# Side-chain substitutions in a nanobody against DsbE

The site on DsbE, a thiol:disulfide interchange protein from Sphaerotilaceae, poses a mixed chemical problem. An exposed tryptophan and aliphatic side chains lie among acidic and basic residues, mostly on loops. A binder has to cover the nonpolar surface while accommodating nearby charges and backbone polar groups.

Target sequence, possibly a single domain: MPIASVPSADGAPVPLHDGKAKVTYVDFWASWCGPCRQSFPWMNRMQAKYGAQGLRIVAVNLDASRADAQAFLKEVPASVSLGFDPKGDSARRVGVRTIPSSVLLGPDGRVLMQHSGFRAEDEADLEARIAAALKTP

Starting nanobody: QVQLQESGGGLVQAGGSLRLSCAASGTTFSIAQAGWYRQAPGKERELVAGIILRGITSYADSVKSRFTISRDNAKNTVYLQMNSLKPEDTAVYYCAAKFEGEEEKRYWGQGTQVTVSS

Co-folded model of the target and the binder:
């Protein structure tokens, strides 16, 4: 099922059909999720590398407390867009059951890829999928 | 007064199983977020499993596929099913939770000892 919007930093949904991105990579994370830390340096690099080509990365937080998310971000810098979804509704809608998890979305909100976990050995394949999606008309 | 009470700890042989329970009392609000933490002597307390209201979970790599966190909202209780236990899992296990309407406050149980013999 196509995804119409993603959470934003102020809680308002951002429509995927807003013309601002060709491909959206959504990462689901929480401060209490130790393995979630591993993806942020890679996401920062991917946003810098592919942003001008139409990549939008949104790191969607699932903490019940915004203060917990903010404390995490003091230690784990994020240069990507943030979304806040303390009840986890967006994660559930795309079928995510565990975190870290990510989805790659086309400009029409279709799920192009869903990936569970994040390890350094996943980086090359995930980047290749982003690059391929950016080349599709 | 909100309280969390762990139960289900004990001594078990390597390869065995235990099921920990964490019952919340003193509140009518649902658990927004819960986790099981453990602390072995001389080590930092670590989160081994967490769960939020919508059932999204996360596990430490050291326990993935062996431990399962779950919740029963009617009983306001969180569980940790621990299978294929190893001596390295020996620790005091603590339940922690945040409740809807009070998300900035984290409540802790008193802890329950889990000892896995080789």
């Amino acid at each position: 099922m196509p995804i119409a919007s993603v959470p934003s930093a102020d809680g308002a949904p951002v429509p995927l059909h807003d013309g601002k991105a060709k491909v959206t990579y959504v990462d689901f994370w929480a401060s209490w999720c130790g393995p979630c830390r591993q993806s942020f340096p890679w996401m920062n690099r991917m946003q810098a590398k592919y942003g001008a080509q139409g990549l939008r990365i949104v790191a969607v937080n699932l903490d019940a407390s915004r203060a917990d998310a903010q404390a995490f971000l003091k230690e784990v810098p994020a240069s990507v867009s943030l979304g806040f979804d303390p009840k986890g509704d967006s994660a559930r809608r795309v079928g995510v059951r565990t975190i870290p998890s990510s989805v790659l979305l086309g400009p029409d909100g279709r799920v192009l890829m869903q990936h569970s976990g994040f390890r350094a050995e996943d980086e090359a394949d995930l980047e290749a999928r982003i690059a391929a999606a950016l080349k599709t008309p | 007064q909100v309280q969390l009470q762990e139960s289900g700890g004990g001594l078990v042989q390597a390869g065995g199983s235990l099921r920990l329970s964490c019952a919340a009392s003193g509140t009518t609000f649902s658990i927004a977020q819960a986790g099981w933490y453990r602390q072995a002597p001389g080590k930092e307390r670590e989160l081994v499993a967490g769960i939020i209201l919508r059932g999204i979970t996360s596990y430490a790599d050291s326990v993935k596929s062996r431990f399962t966190i779950s919740r029963d909202n009617a009983k306001n209780t969180v569980y940790l099913q621990m299978n294929s236990l190893k001596p390295e899992d020996t620790a005091v296990y603590y339940c922690a939770a945040k409740f809807e309407g009070e998300e900035e406050k984290r409540y802790w149980g008193q802890g329950t000892q889990v000892t896995v013999s080789s």

All structures and outcomes here come from computation, and none from experiment. Numbering is sequential along each chain, rather than by an antibody scheme. Substitutions are always in the binder, and each mutant is compared with the parent sequence, the best design up to that point.

## p.Ile52Lys and p.Glu104Met

Ile52 in CDR2 rests against target Trp32 and Leu62, and Glu104 in CDR3 hydrogen-bonds to target Ser65. The thing to know about this pair is that it greatly weakens the predicted interaction. Lys52 keeps those neighbours and bonds to the backbone of target Leu62 and Pro86, but Met104 finds no lasting partner. Placing a charge beside nonpolar groups and losing the serine bond may both cost something.

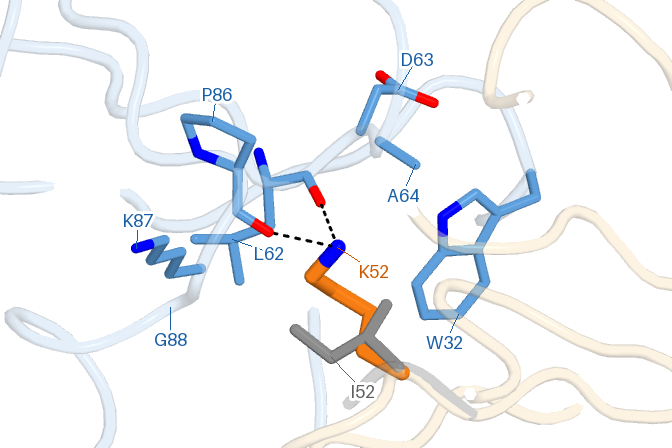
p.Ile52Lys near target Trp32, Leu62 and Pro86, with the old side chain gray, the new one orange and target residues blue. Each close-up shows one of several predicted models, with close polar atoms joined by dashes; a bond that most other predictions lack is treated as absent in the text.

## p.Gly50Glu and p.Glu103Asp

Gly50 in CDR2 grazes target Trp32, while Glu103 in CDR3 lies against target Ala64. This mutant's modelled grip is far looser than before. No reliable bound arrangement emerges. A carboxylate may crowd the tryptophan, although the shorter acid at 103 could also contribute.

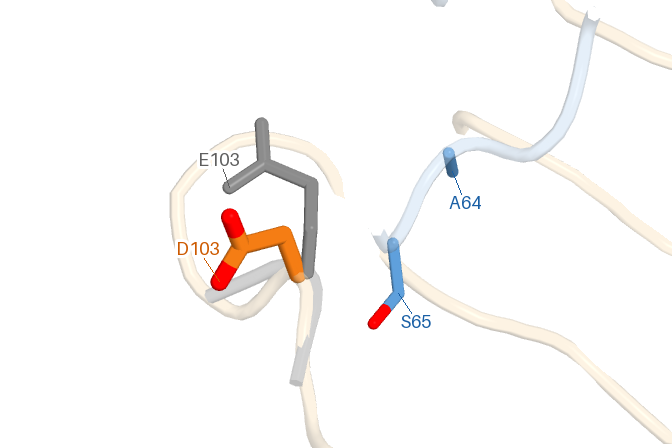
p.Glu103Asp beside target Ala64 and Ser65.

## p.Gln33Asn and p.Ser58Gln

Gln33 in CDR1 contacts target Trp32 and Ala64, bonding to the alanine's backbone. Ser58 in CDR2 meets target Trp32, Cys33 and Ile99, with a bond to the Ile99 backbone. Computed binding strength seems far lower than for the parent sequence. The complex has no dependable model, so insufficient reach at 33 and excess bulk at 58 are only possibilities.

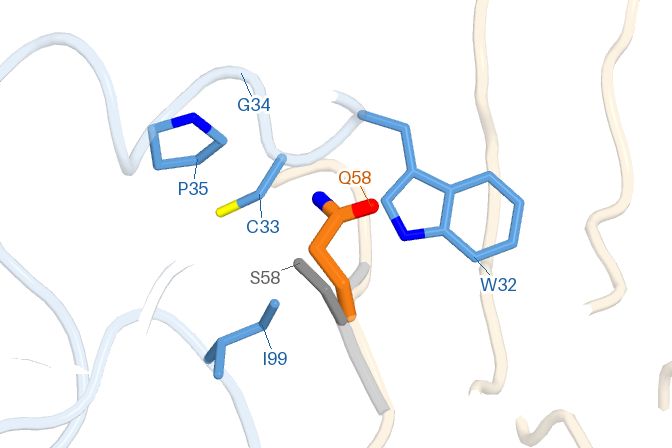
p.Ser58Gln with target Trp32, Cys33 and Ile99.

## p.Arg54Ala

Arg54 in CDR2 lies along target Lys87, Gly88 and Arg92 and forms a salt bridge with target Asp89. The mutant's affinity is estimated to be higher than that of the parent sequence. Ala54 touches only Gly88. Removing a flexible cation from between basic residues plausibly outweighs the lost bridge. The substitution is carried forward.

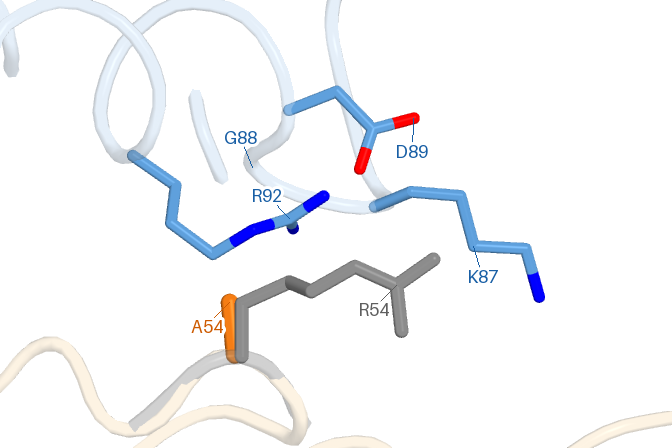
p.Arg54Ala near target Lys87, Gly88, Asp89 and Arg92.

## p.Gly55Asp

Gly55 in CDR2 makes only glancing contact with target Arg97. The substitution weakens predicted affinity. Asp55 gains a salt bridge to Arg97, but binder Gln33 loses target Ala64, and a bridge the parent sequence makes from binder Glu100 to target Lys87 disappears. The new pairing may pull the binder out of register.

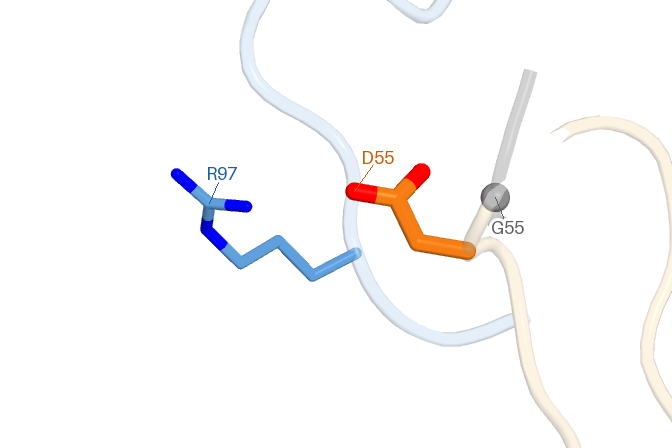
p.Gly55Asp beside target Arg97.

## p.Gln33Lys and p.Glu103Pro

Both original residues contact target Ala64, and Gln33 also meets target Trp32. The predicted outcome is a large loss of affinity. Lys33 retains only Trp32, Pro103 has no stable contact, and binder Arg106 loses its salt bridge to target Asp68. New bonds from binder Thr57 to target Thr98 apparently cannot make up for releasing the Ala64 region.

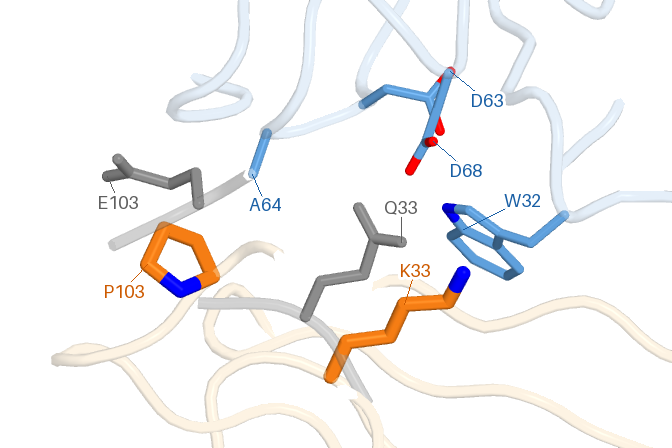
p.Gln33Lys and p.Glu103Pro with target Trp32, Ala64 and Asp68.

## p.Gln33Leu and p.Ile52Tyr

Gln33 and Ile52 share target Trp32, and also reach target Ala64 and Leu62, respectively. Together, these substitutions are predicted to weaken the interaction sharply. Leu33 cannot make the side-chain bond to Ala64. Tyr52 leaves Leu62 for target Ala30 and Ile99, keeping Trp32, while binder Ser58 loses its bond to Ile99. The added nonpolar bulk seems to rearrange the interface at the expense of hydrogen bonds.

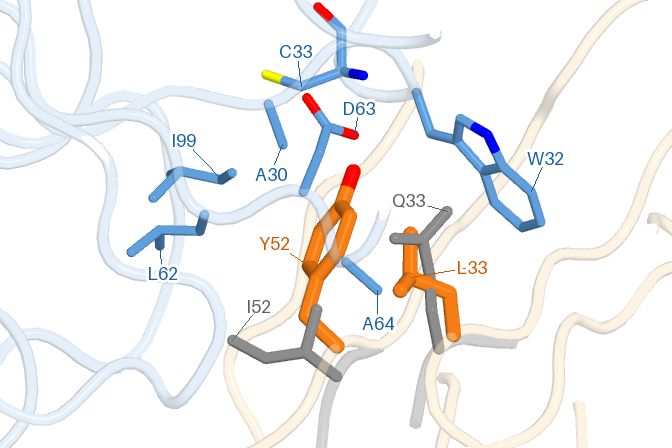
p.Ile52Tyr and p.Gln33Leu around target Ala30, Trp32, Leu62 and Ile99.

## p.Gln33Pro

Gln33 spans target Trp32 and the Ala64 backbone. The mutant's computed grip is much looser than before. Pro33 holds neither, and the bridge from binder Glu100 to target Lys87 is lost. This single substitution suggests that position 33 needs reach and a polar tip, though proline may also distort CDR1.

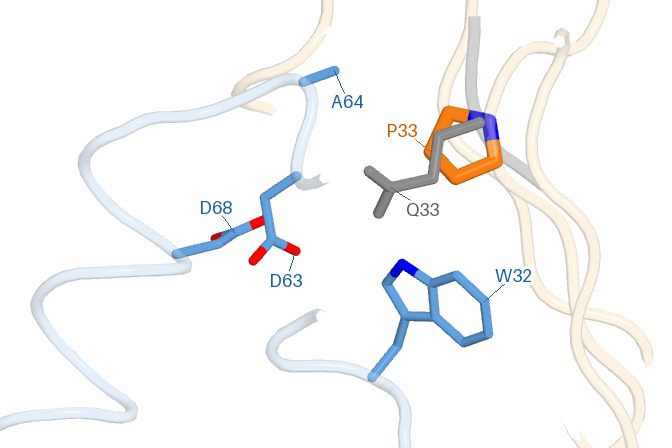
p.Gln33Pro near target Trp32 and Ala64.

## p.Thr57Leu and p.Glu104Tyr

Thr57 in CDR2 pairs its backbone with that of target Arg97 and Ile99, and Glu104 bonds to target Ser65. Predicted binding strength seems well below that of the parent sequence. Leu57 preserves the backbone pairing, whereas Tyr104 has no persistent contact. The lost serine bond is a candidate cause, but leucine's share cannot be separated.

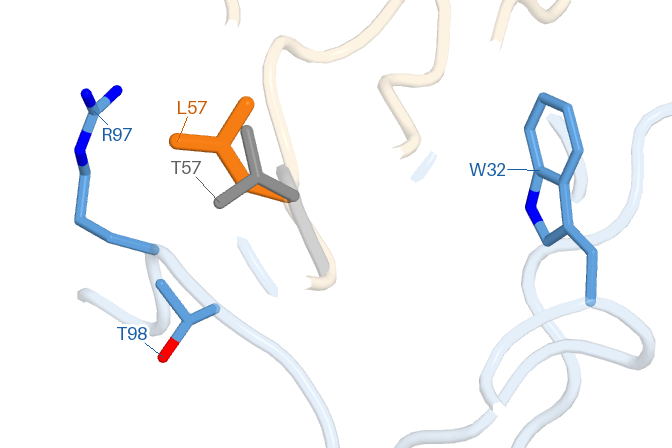
p.Thr57Leu with target Trp32, Arg97 and Thr98.

## p.Glu103Tyr

Glu103 sits against target Ala64. This mutant's affinity is estimated to be lower than that of the parent sequence. Tyr103 covers both Ala64 and target Ser65, yet binder Gln33 lets go of Ala64 and binder Ile52 of target Leu62. The ring probably gains its contact by displacing better-placed neighbours.

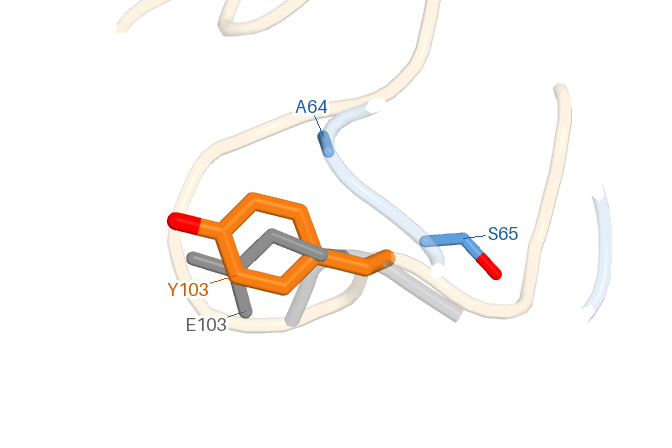
p.Glu103Tyr beside target Ala64 and Ser65.

## p.Gly50Asn and p.Glu103Ser

Gly50 skims target Trp32, and Glu103 contacts target Ala64. The pair severely weakens modelled affinity. Asn50 lies against Trp32 and Ser103 bonds to the Ala64 backbone, while the bridge from binder Glu100 to target Lys87 goes. These contacts do not readily explain so large a drop, though crowding at 50 is possible.

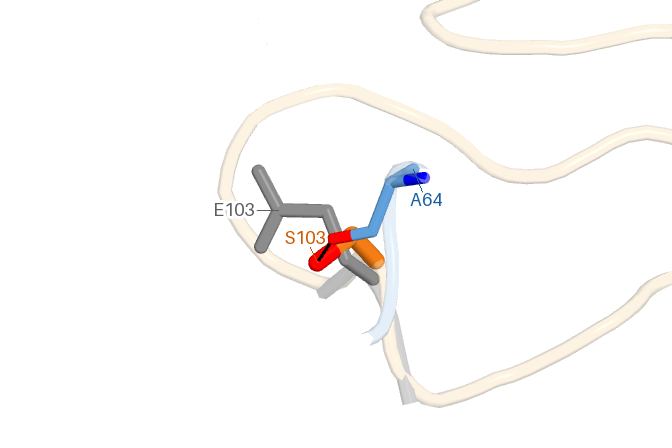
p.Glu103Ser beside target Ala64.

## p.Gln33Glu and p.Ser58Gly

Gln33 holds target Trp32 and Ala64, while Ser58 contacts target Trp32, Cys33 and Ile99. The predicted outcome is a gain of affinity. Glu33 keeps glutamine's contacts and adds a hydrogen bond to Trp32, despite the nearby target acids Asp63 and Asp68. Gly58 only brushes Trp32 and Ile99. A good acceptor for the indole NH and extra room could both help, but neither is tested alone. Both substitutions enter the parent sequence.

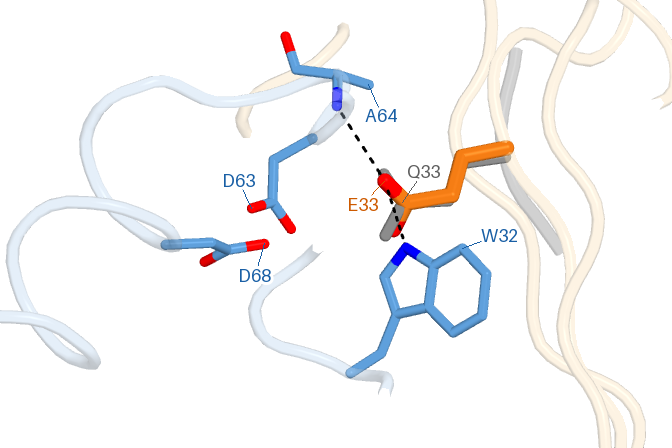
p.Gln33Glu with target Trp32, Asp63, Ala64 and Asp68.

## p.Gly50Asp and p.Tyr59Trp

Gly50 and Tyr59, both in CDR2, lightly touch target Trp32 and Pro35, respectively. These substitutions greatly weaken the predicted interaction. No trustworthy binding geometry results. Both add volume, and the acid at 50 may be hard to accommodate beside the tryptophan.

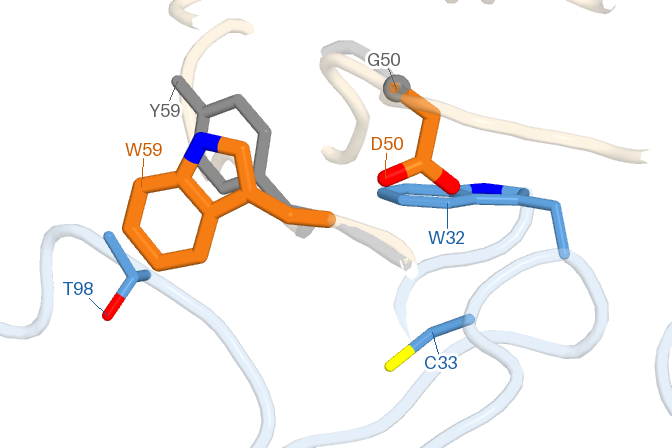
p.Gly50Asp and p.Tyr59Trp, superimposed on the parent's pose, with target Trp32, Cys33 and Thr98.

## p.Glu104Asn

Glu104 rests on target Ser65 and hydrogen-bonds to it. The mutant's modelled grip is about as tight as before. Asn104 keeps the bond, suggesting that a polar partner matters here more than negative charge. The parent sequence retains glutamate.

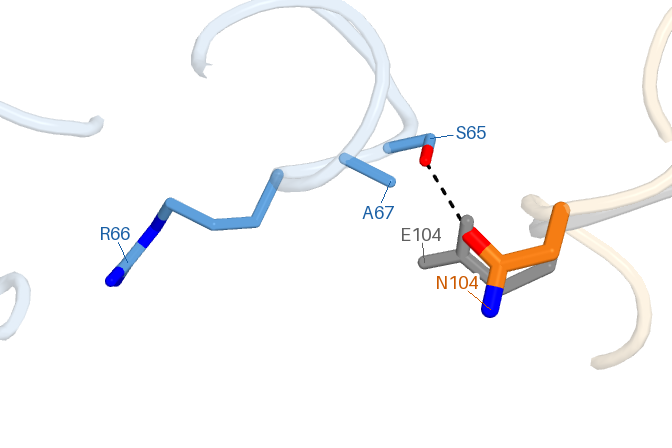
p.Glu104Asn near target Ser65, Arg66 and Ala67.

## p.Lys98Arg

Lys98 in CDR3 forms a salt bridge with Asp68 on a target helix. Computed binding strength seems level with the parent sequence. Arg98 preserves the bridge and touches target Ser65, and binder Glu104 gains a bond to the backbone of target Arg66. Either cation appears to serve, and lysine stays.

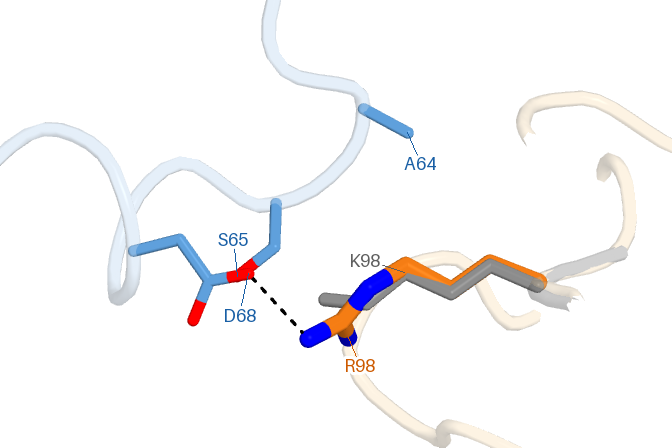
p.Lys98Arg with target Ser65 and Asp68.

## p.Glu103Gly

Glu103 contacts target Ala64 in the parent sequence. The mutant's affinity is estimated to be lower. Gly103 makes no sustained contact, although binder Lys98 now touches target Ser65. Taken with the tyrosine result, this suggests that Ala64 is best covered by a side chain that does not disturb its neighbours.

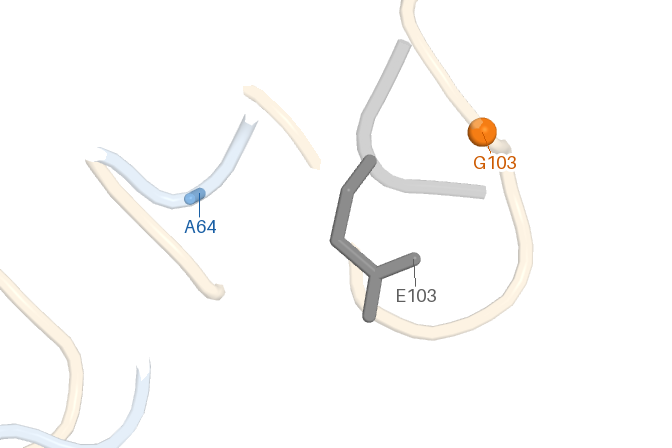
p.Glu103Gly beside target Ala64.

## p.Gly50Asp

Gly50 sits at the edge of contact with target Trp32. On its own, this substitution greatly weakens predicted affinity. Again no credible complex emerges, so Asp50 is enough to do this without a change at 59. Every side chain tried at 50, including neutral asparagine, accompanies a large drop, which points to limited space.

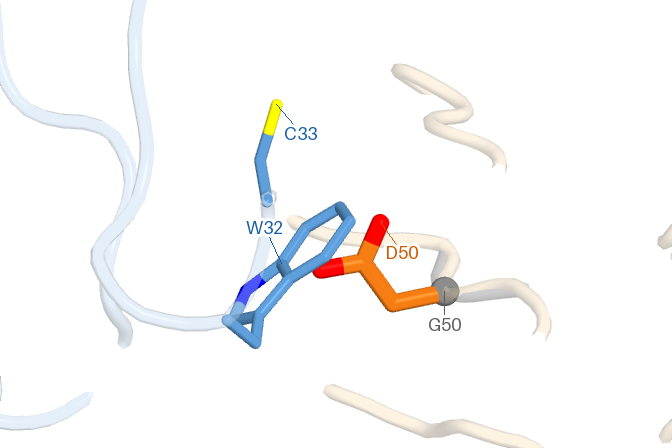
p.Gly50Asp, superimposed on the parent's pose, near target Trp32 and Cys33.

## p.Gly58Asp

Gly58 makes faint contact with target Trp32 and Ile99. The predicted outcome is a large loss of affinity. Asp58 presses against Trp32 and target Cys33, and binder Ile56 gains contact with target Arg97 and Ile99. The added contact probably comes at the price of enclosing a carboxylate in a tight, mostly nonpolar space.

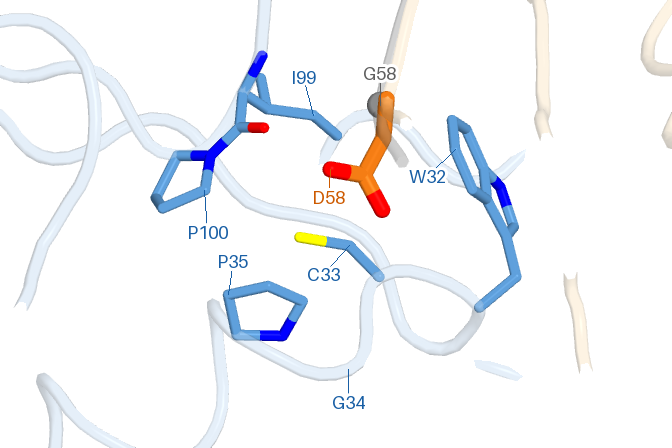
p.Gly58Asp with target Trp32, Cys33 and Ile99.

## What the target asks of a binder

The best design carries p.Gln33Glu, p.Arg54Ala and p.Ser58Gly. Its interface is modelled with confidence, and its predicted binding is far better than that of the starting nanobody.

Final sequence: QVQLQESGGGLVQAGGSLRLSCAASGTTFSIAEAGWYRQAPGKERELVAGIILAGITGYADSVKSRFTISRDNAKNTVYLQMNSLKPEDTAVYYCAAKFEGEEEKRYWGQGTQVTVSS

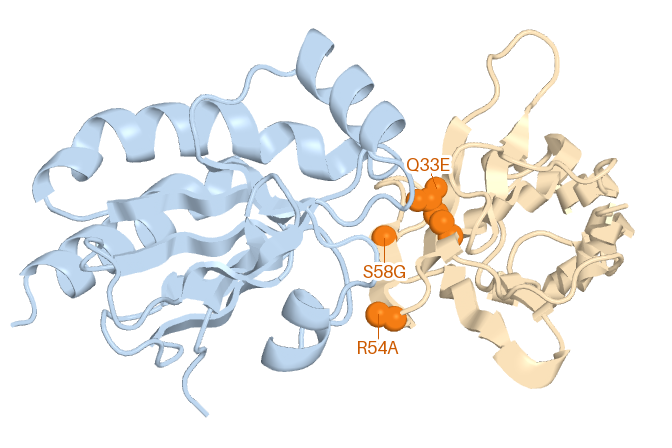
The final complex, with the target pale blue, the binder pale orange and side chains that differ from the start as orange spheres.

The predictions favor an interface built around target Trp32. Binder Leu47 in the framework and Ile52 supply aliphatic contact, while position 33 needs a polar side chain long enough to reach Trp32 and the target Ala64 backbone. Glutamate does this in the best design, alongside glycine at 58. Position 50 is best left as glycine, and 58 kept small.

Further along CDR2, binder Ile56 covers target Leu62, Ala91 and Thr98, and Thr57 pairs backbone to backbone with target Arg97 and Ile99. Alanine is preferred to arginine at 54, and glycine to aspartate at 55. In CDR3, the models favor glutamate at 103 against target Ala64, a hydrogen-bonding partner for target Ser65 at 104, and cations at 98 and 106 for target Asp68.

The computed results argue against acids at 50 or 58, proline at 33, and either tyrosine or glycine at 103. They also caution against taking an added salt bridge or a larger contact patch as progress when it dislodges contacts elsewhere.